An aspartate on a helix, with a histidine beside it, marks the site where this nanobody meets its target, a peptidoglycan-binding domain-containing protein from Ottowia. All structures and binding effects described here come from computation, and none has been measured in a laboratory.

Target sequence, possibly one domain of the protein: MVTAPLPGRPEPAPVVAPARLTLRDAQTRLNGMGYDAGPADGVVGRRTAAALRAFQRDHGLPDSGRLDEATRQALTAPR

Starting nanobody: QVQLVESGGGLVQPGGSLRLSCAASGSISSINNHGWYRQAPGKQRELVAHIYRNGYTYYADSVKGRFTISRDNAKNTVYLQMNSLKPEDTAVYYCNERHLKPGPGGGGYTPAYESWGQGTQVTVSS

Modelled complex:
Amino acid sequence: MVTAPLPGRPEPAPVVAPARLTLRDAQTRLNGMGYDAGPADGVVGRRTAAALRAFQRDHGLPDSGRLDEATRQALTAPR
Amino acid sequence: QVQLVESGGGLVQPGGSLRLSCAASGSISSINNHGWYRQAPGKQRELVAHIYRNGYTYYADSVKGRFTISRDNAKNTVYLQMNSLKPEDTAVYYCNERHLKPGPGGGGYTPAYESWGQGTQVTVSS
Repeated sequence: MVTAPLPGRPEPAPVVAPARLTLRDAQTRLNGMGYDAGPADGVVGRRTAAALRAFQRDHGLPDSGRLDEATRQALTAPR
Repeated sequence: QVQLVESGGGLVQPGGSLRLSCAASGSISSINNHGWYRQAPGKQRELVAHIYRNGYTYYADSVKGRFTISRDNAKNTVYLQMNSLKPEDTAVYYCNERHLKPGPGGGGYTPAYESWGQGTQVTVSS
């Protein structure tokens, strides 16, 4: 009988193919689209949260103000 | 006062096509965002498509692959090409323009105000 699999099982391959849009990248895209996200500094401040909510409402997403996976996908749509 | 005027609506059979136009009576700038929304009887107005100043487009899932938004900046006109129309596409379609101004943070833009058209009826029926 074959013994148990190798110890230290490798980390699973990423489940989702698309690149993970960083918060800084999201802020840059929001600003370029005319949603005032404030500085693209990778920090969720008041302006970034408001910009995310406005983008989410415009795209029929829950307006959480957070960069969730659905919001990342909408922001990475083809140019 | 800037006004947006939609045209191109009408009655069409399922599977048919229509092209909506949205023309501004005043100046339109290529720095603005444009969109098409629709409202069916008894429903809330919903986004159909956006075209952003940076050229990105967005489509609602229900129209993706069938509708195309485009913009002709020389004519100050935004278009919505609607193919493979279905009865559920029946609605009043509204054009939207979001006027932008450069933001203080450089490289970005911020909203200044919005303009809406009066709407054009699209009816998809046998």

Numbering runs sequentially along each chain and follows no antibody scheme. In the starting model, the target's Asp58 forms a salt bridge with binder Arg98 in CDR3 and rests against binder His50 in CDR2. Also from CDR2, Tyr52 lies against target Met33, Tyr35 and His59, Tyr56 against target Met33 and Arg79, and Tyr58 against target His59. Every swap is in the binder, and each variant is built on the baseline, the best design so far.

Note on N54D + R98Q: predicted binding goes down. The variant has no reliable pose, so only its old contacts can be read. Binder Asn54 in CDR2 grazes target Gly32 and Met33, and aspartate brings a charge to that uncharged patch. Glutamine at 98 can hydrogen bond but cannot form a salt bridge with target Asp58. Either swap could be responsible.

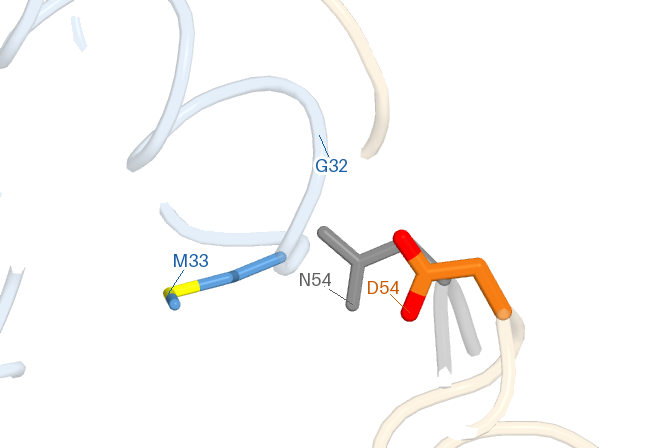
N54D near target Gly32 and Met33, overlaid on the baseline pose, with the old side chain gray, the new one orange and target residues blue. Only one of the repeated predictions is pictured each time, with dashes for its possible hydrogen bonds; the text follows the consensus of the predictions, so the two can differ.

Entry for Y56I + R98N + Y109I: a predicted regression from the baseline. No dependable arrangement of the complex emerges. Asparagine removes the charge facing target Asp58, and isoleucine replaces the ring lying on target Met33 and Arg79. Binder Tyr109 in CDR3, which only brushes target Asn31 and the Gly34 to Asp36 loop, loses its ring too.

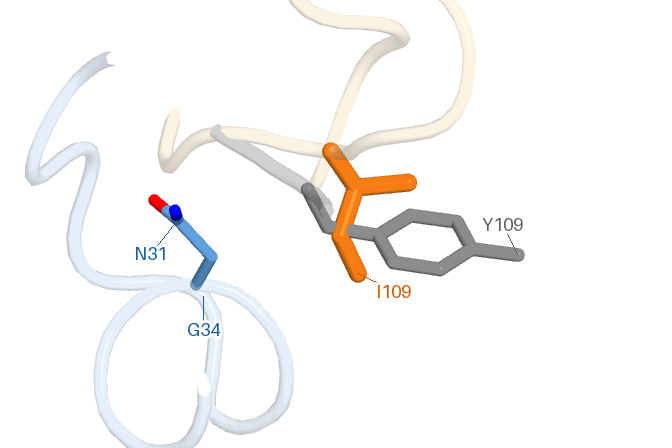
Y109I near target Asn31 and Gly34, overlaid on the baseline pose.

Comment on Y52H + L100Y + T110S: seems to hurt predicted binding. The binder's placement becomes uncertain. Its Tyr52 hydrogen bonds to target Tyr35 and His59, and the shorter histidine may not reach them. In CDR3, tyrosine is a bulky replacement for Leu100 against target Gly34, while Thr110 has little contact to lose.

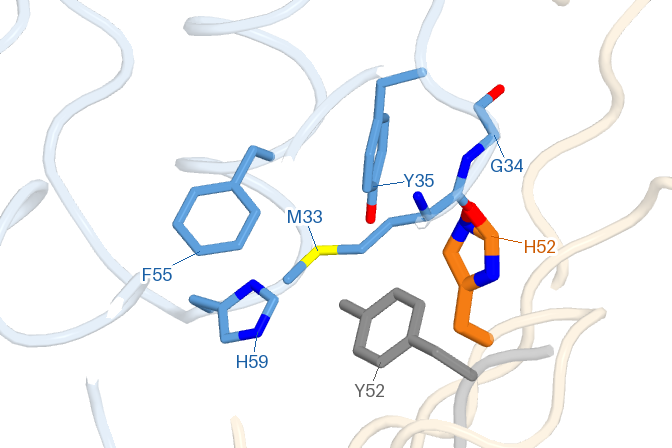
Y52H among target Met33, Tyr35, Phe55 and His59.

Note on Y56W + A112E: predicted binding stays about where it is. Tryptophan trades the tyrosine's contacts with target Met33 and Arg79 for one with target Arg29, plausibly an even exchange, since a broad ring suits an arginine side chain. Binder position 112 in CDR3 has no lasting contact as alanine or glutamate. The baseline stands.

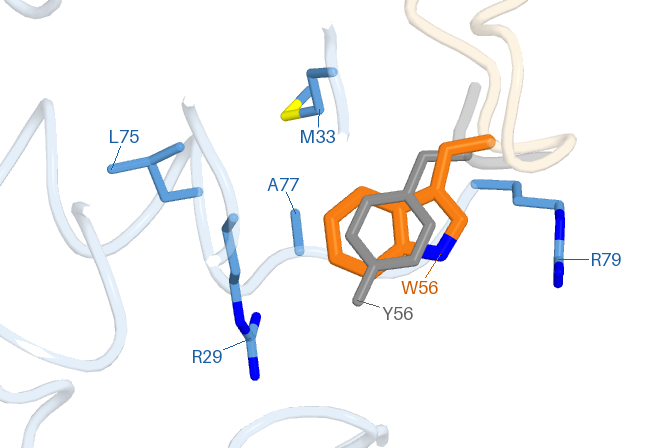
Y56W with target Arg29, Met33 and Arg79.

Entry for Y52L + R98Y + Y109L: a step back from the baseline in the prediction. The pose is unresolved. Leucine keeps binder position 52 hydrophobic but cannot make its side-chain hydrogen bonds, and tyrosine at 98 offers target Asp58 no countercharge. With both altered, little can be inferred about Leu109.

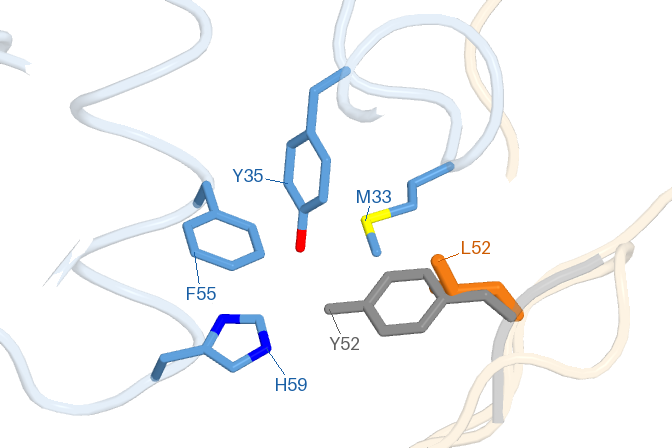
Y52L near target Met33, Tyr35 and His59, overlaid on the baseline pose.

Comment on N54D + R98K: looks harmful to predicted binding. Lysine keeps the positive charge opposite target Asp58, yet the model finds no trustworthy pose. Arginine's reach and flat, hydrogen-bonding tip may matter, or the aspartate near target Gly32 may be enough to explain the result.

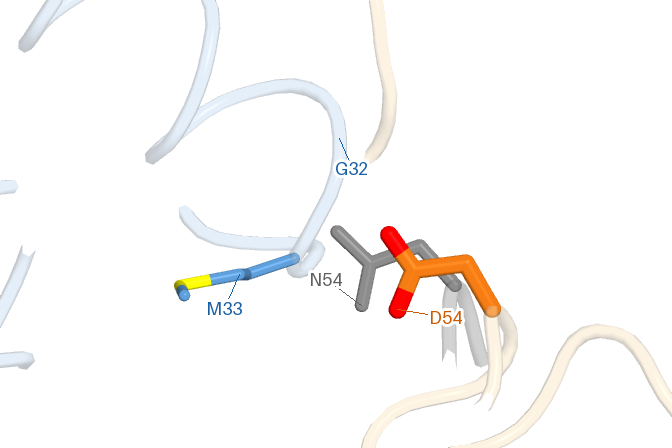
N54D beside target Gly32 and Met33, overlaid on the baseline pose.

Note on Y56Q + Y58I: predicted binding holds roughly level. Gln56 keeps contact with target Arg79 but leaves Met33. Ile58 loses the tyrosine's hydrogen bond to the target His59 backbone and lies against Asp58 and His59. The pose shifts: binder Asn33 in CDR1 gains contacts with target Gly32 and Met33, and framework Leu47 takes over from His50 against target Asp58. These gains may offset the losses, and the baseline is unchanged.

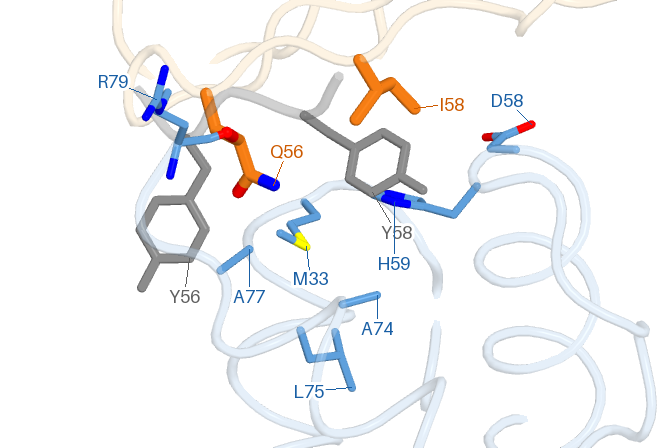
Y56Q + Y58I with target Met33, Asp58, His59 and Arg79.

Entry for T57S + Y109D: a computed setback against the baseline. The complex cannot be placed with confidence. Binder Thr57 in CDR2 only skims target Pro78, and Tyr109 is also lightly engaged, so lost contacts explain little. Aspartate at 109 might be repelled by the nearby target Asp36.

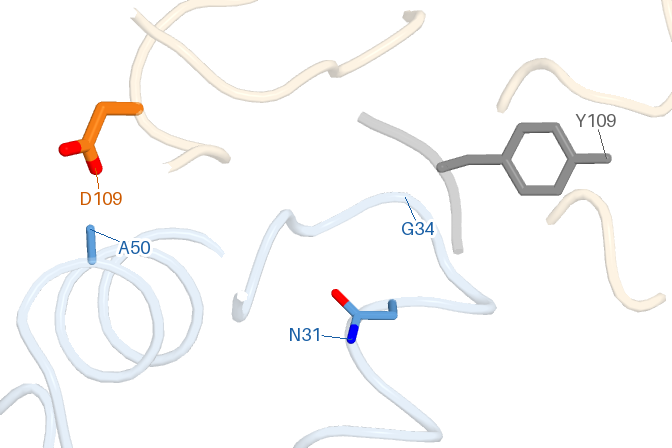
Y109D near target Asn31 and Gly34, overlaid on the baseline pose.

Comment on Y52N + Y56R + L100S: appears to weaken predicted binding. No firm pose is found. Small polar residues replace the binder side chains covering target Met33, Tyr35 and Gly34, and Arg56 brings positive charge near target Arg29 and Arg79. Lost packing and repulsion are both plausible causes.

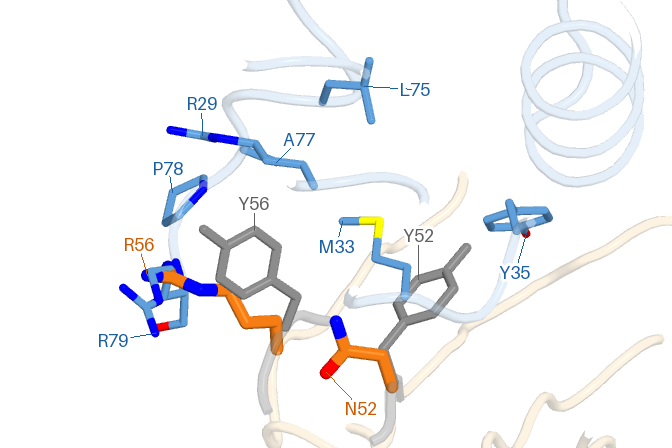
Y56R + Y52N near target Arg29, Met33, Tyr35 and Arg79, overlaid on the baseline pose.

Note on N33Q + P104G + Y109L: predicted binding falls. The model does not settle on an interface. Binder Asn33 hydrogen bonds to the backbone of target Met33, and the longer glutamine may overshoot. Pro104 hardly meets target Arg47, but glycine could loosen CDR3, which also loses the ring at 109.

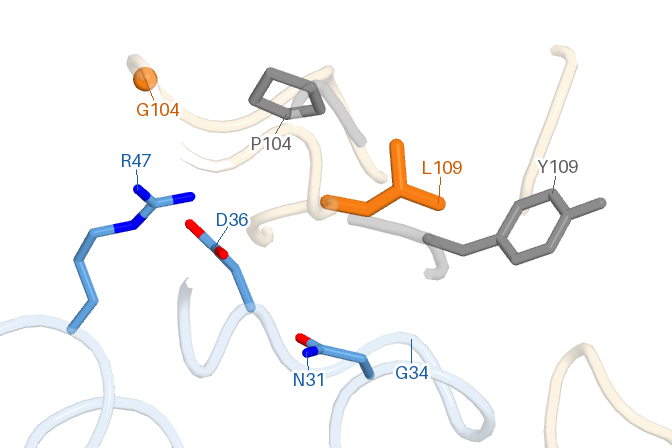
Y109L + P104G with target Asn31, Gly34, Asp36 and Arg47.

Entry for Y52L + P111I: predicted to fall behind the baseline. The pose is again in doubt. Binder Pro111 in CDR3 has only glancing contact with target Gly34, so losing Tyr52's ring and hydroxyl is the likelier cause, although removing a proline can also reshape a loop.

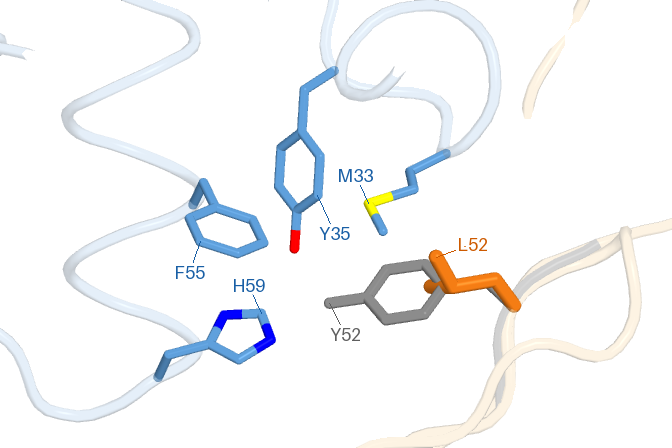
Y52L beside target Met33, Tyr35 and His59, overlaid on the baseline pose.

Comment on N54H + R98L + Y109T: seems to cost predicted binding. There is no convincing pose to inspect. Leucine cannot pair with the charge of target Asp58, histidine adds bulk beside target Gly32, and threonine shrinks binder position 109. Every variant that replaces Arg98 has done worse, though always with other swaps present.

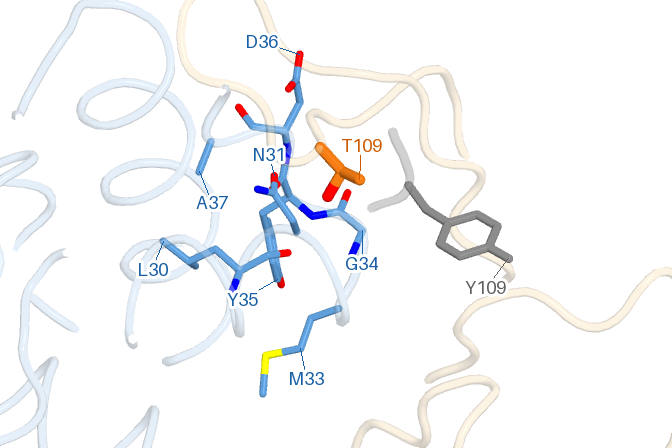
Y109T near target Asn31, Gly34, Tyr35 and Asp36, overlaid on the baseline pose.

Note on Y58G + Y109F: predicted binding drops. The binder has no well-defined position. Phenylalanine removes only a hydroxyl at 109, whereas glycine strips away the whole side chain resting on target His59. Since the variant with Ile58 held level, this position may need bulk more than it needs tyrosine itself.

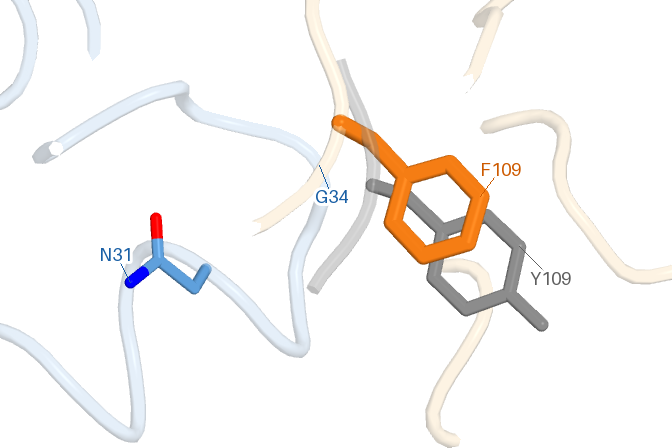
Y109F with target Asn31 and Gly34.

Entry for Y56W + P111R + A112E: a large predicted improvement on the baseline. Arg111 replaces a marginal proline contact with a salt bridge to target Asp58, against which binder Arg98 now also packs. Trp56 lies on target Arg29 and Met33, and Glu112 still has no lasting partner. Binder Tyr58 gains target Ala77, while Tyr52 loses its hydrogen bond to target Tyr35.

Y56W + A112E made little difference earlier, so P111R accounts for the gain in this background, probably through its added charge pairing. All three swaps enter the baseline.

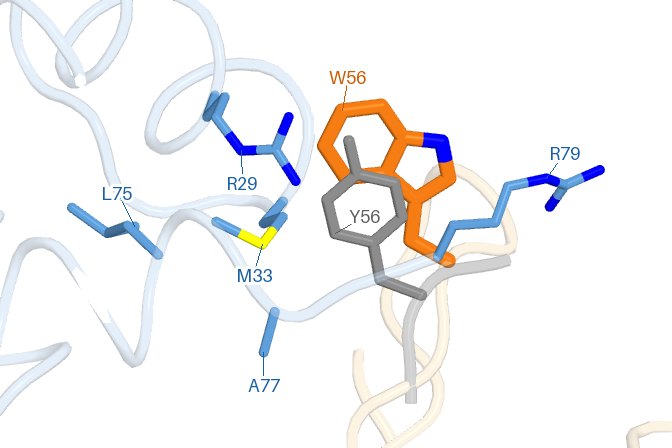
Y56W among target Arg29, Met33 and Arg79.

Comment on N32S + H99Y + Y109L: seems to reduce predicted binding. Binder positions 32 in CDR1 and 99 in CDR3 make no regular target contact before or after. Position 109 gives up the backbone hydrogen bond to target Asp36 that it has in the new baseline and moves against target Arg46. Binder Arg111 loses its salt bridge to target Asp58. New contacts, including binder Glu112 with target Arg57 and binder Leu100 with target Tyr35, apparently do not compensate.

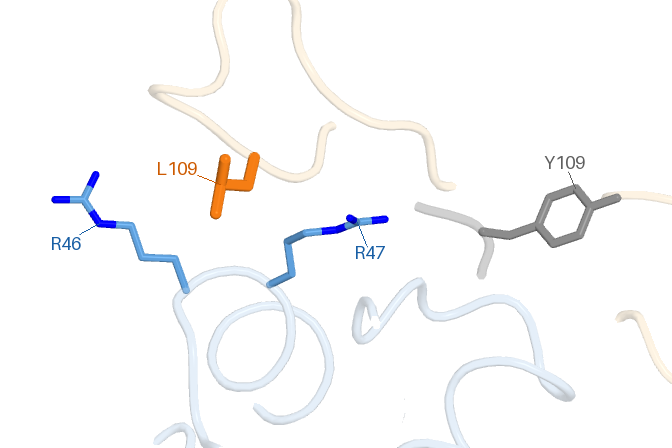
Y109L with target Arg46 and Arg47, the old binder overlaid on the new pose.

Note on N54I + T110S: predicted binding goes down sharply. In the current baseline, binder Asn54 fits against target Gly32 and Met33 and hydrogen bonds to the Gly32 backbone. Isoleucine has no amide for that bond and keeps only a faint contact. Binder Tyr52, Arg53 and Tyr58 also lose packing on target His59, Gly34 and Ala77, respectively. Ser110 moves closer to target Asp36, so the loosening of CDR2 points toward N54I, though the swaps are not separated.

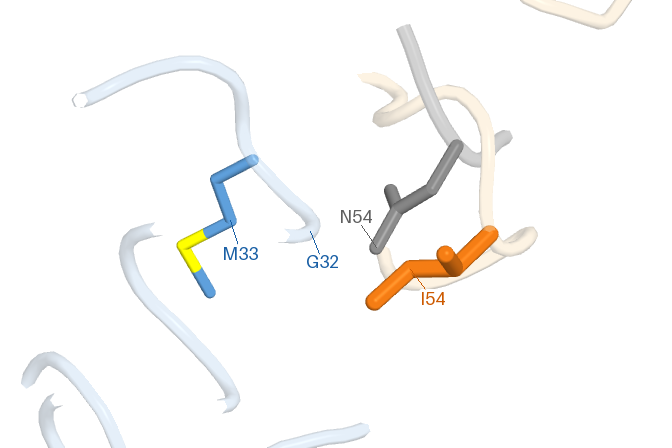
N54I beside target Gly32 and Met33.

Entry for I31S + H99Y + Y109L: a predicted decline from the baseline. Binder positions 31 in CDR1 and 99 stay off the target. Leu109 again leaves target Asp36 for Arg46, binder Glu112 pairs with target Arg57, and binder Arg111 loses target Asp58. The same rearrangement with a different CDR1 swap suggests that H99Y, Y109L or their combination redirects CDR3.

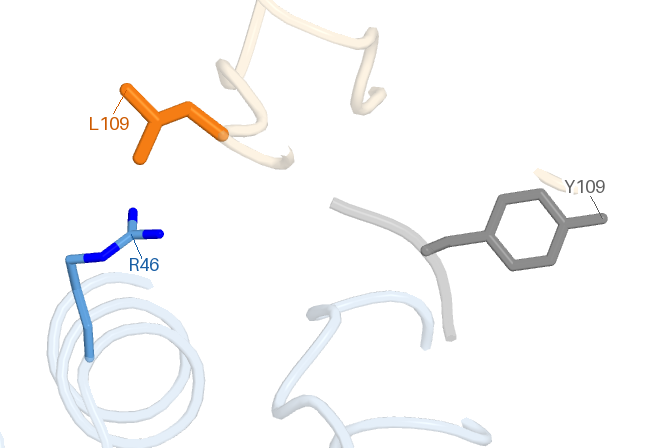
Y109L with target Arg46, the old binder overlaid on the new pose.

Comment on H50T + Y109L: seems to help predicted binding. The smaller Thr50 gives up the contact that histidine has with target His59 in this baseline, and binder Arg53 gains a hydrogen bond to the target Gly32 backbone. Leu109 keeps the backbone bond to target Asp36, which needs no particular side chain. CDR2 may simply seat better, but the contacts do not show which swap helps.

Both are carried forward. Since Leu109 is compatible here with the Arg111 salt bridge, H99Y becomes the stronger suspect for the earlier rearrangements, unless Thr50 is compensating.

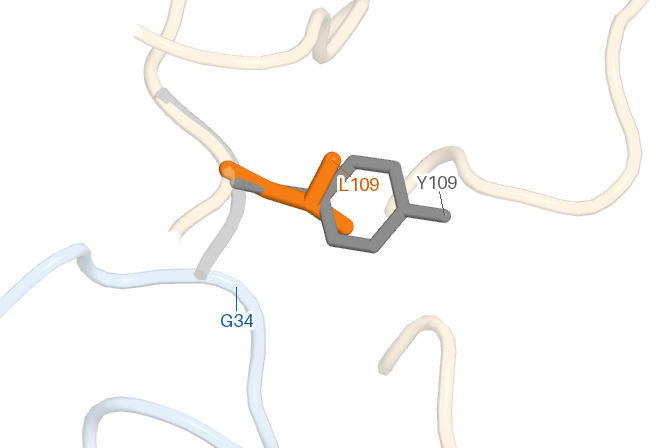
Y109L near target Gly34.

The best design overall carries H50T + Y56W + Y109L + P111R + A112E. It has a confidently modelled interface and is predicted to bind far better than the starting nanobody.

Final sequence: QVQLVESGGGLVQPGGSLRLSCAASGSISSINNHGWYRQAPGKQRELVATIYRNGWTYYADSVKGRFTISRDNAKNTVYLQMNSLKPEDTAVYYCNERHLKPGPGGGGLTREYESWGQGTQVTVSS

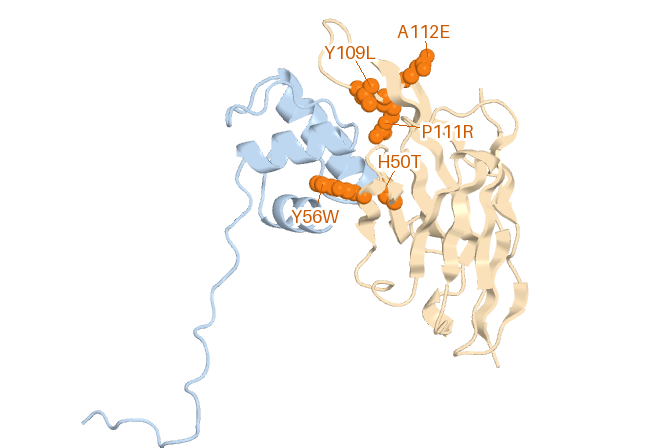
The whole final complex, with the target pale blue, the binder pale orange and side chains that differ from the start as orange spheres.

The predictions favor a binder that meets target Asp58 with arginines at both 98 and 111. Along the target's Gly32 to Gly34 backbone, they favor the hydrogen-bonding side chains of binder Asn33, Arg53 and Asn54, with Leu100 lying over Gly34. Tyrosine suits binder position 52, where it spans target Met33, Tyr35 and Pro78 and hydrogen bonds to His59.

Binder positions 56 and 58 allow more variety. In the best model, tryptophan at 56 covers target Arg29, Met33, Pro78 and Arg79, and a bulky residue at 58 covers target His59, Ala77 and Pro78. Backbone bonds from binder Thr57 to target Arg79 and binder Leu109 to target Asp36 add support, as do framework Tyr37 and Leu47 at target Asp58 and His59.

The predictions argue against replacing binder Arg98 or Tyr52, making position 54 hydrophobic, stripping 58 to glycine, or making CDR3 swaps that draw Arg111 away from target Asp58. These cautions rest on combined swaps, so each is an inference.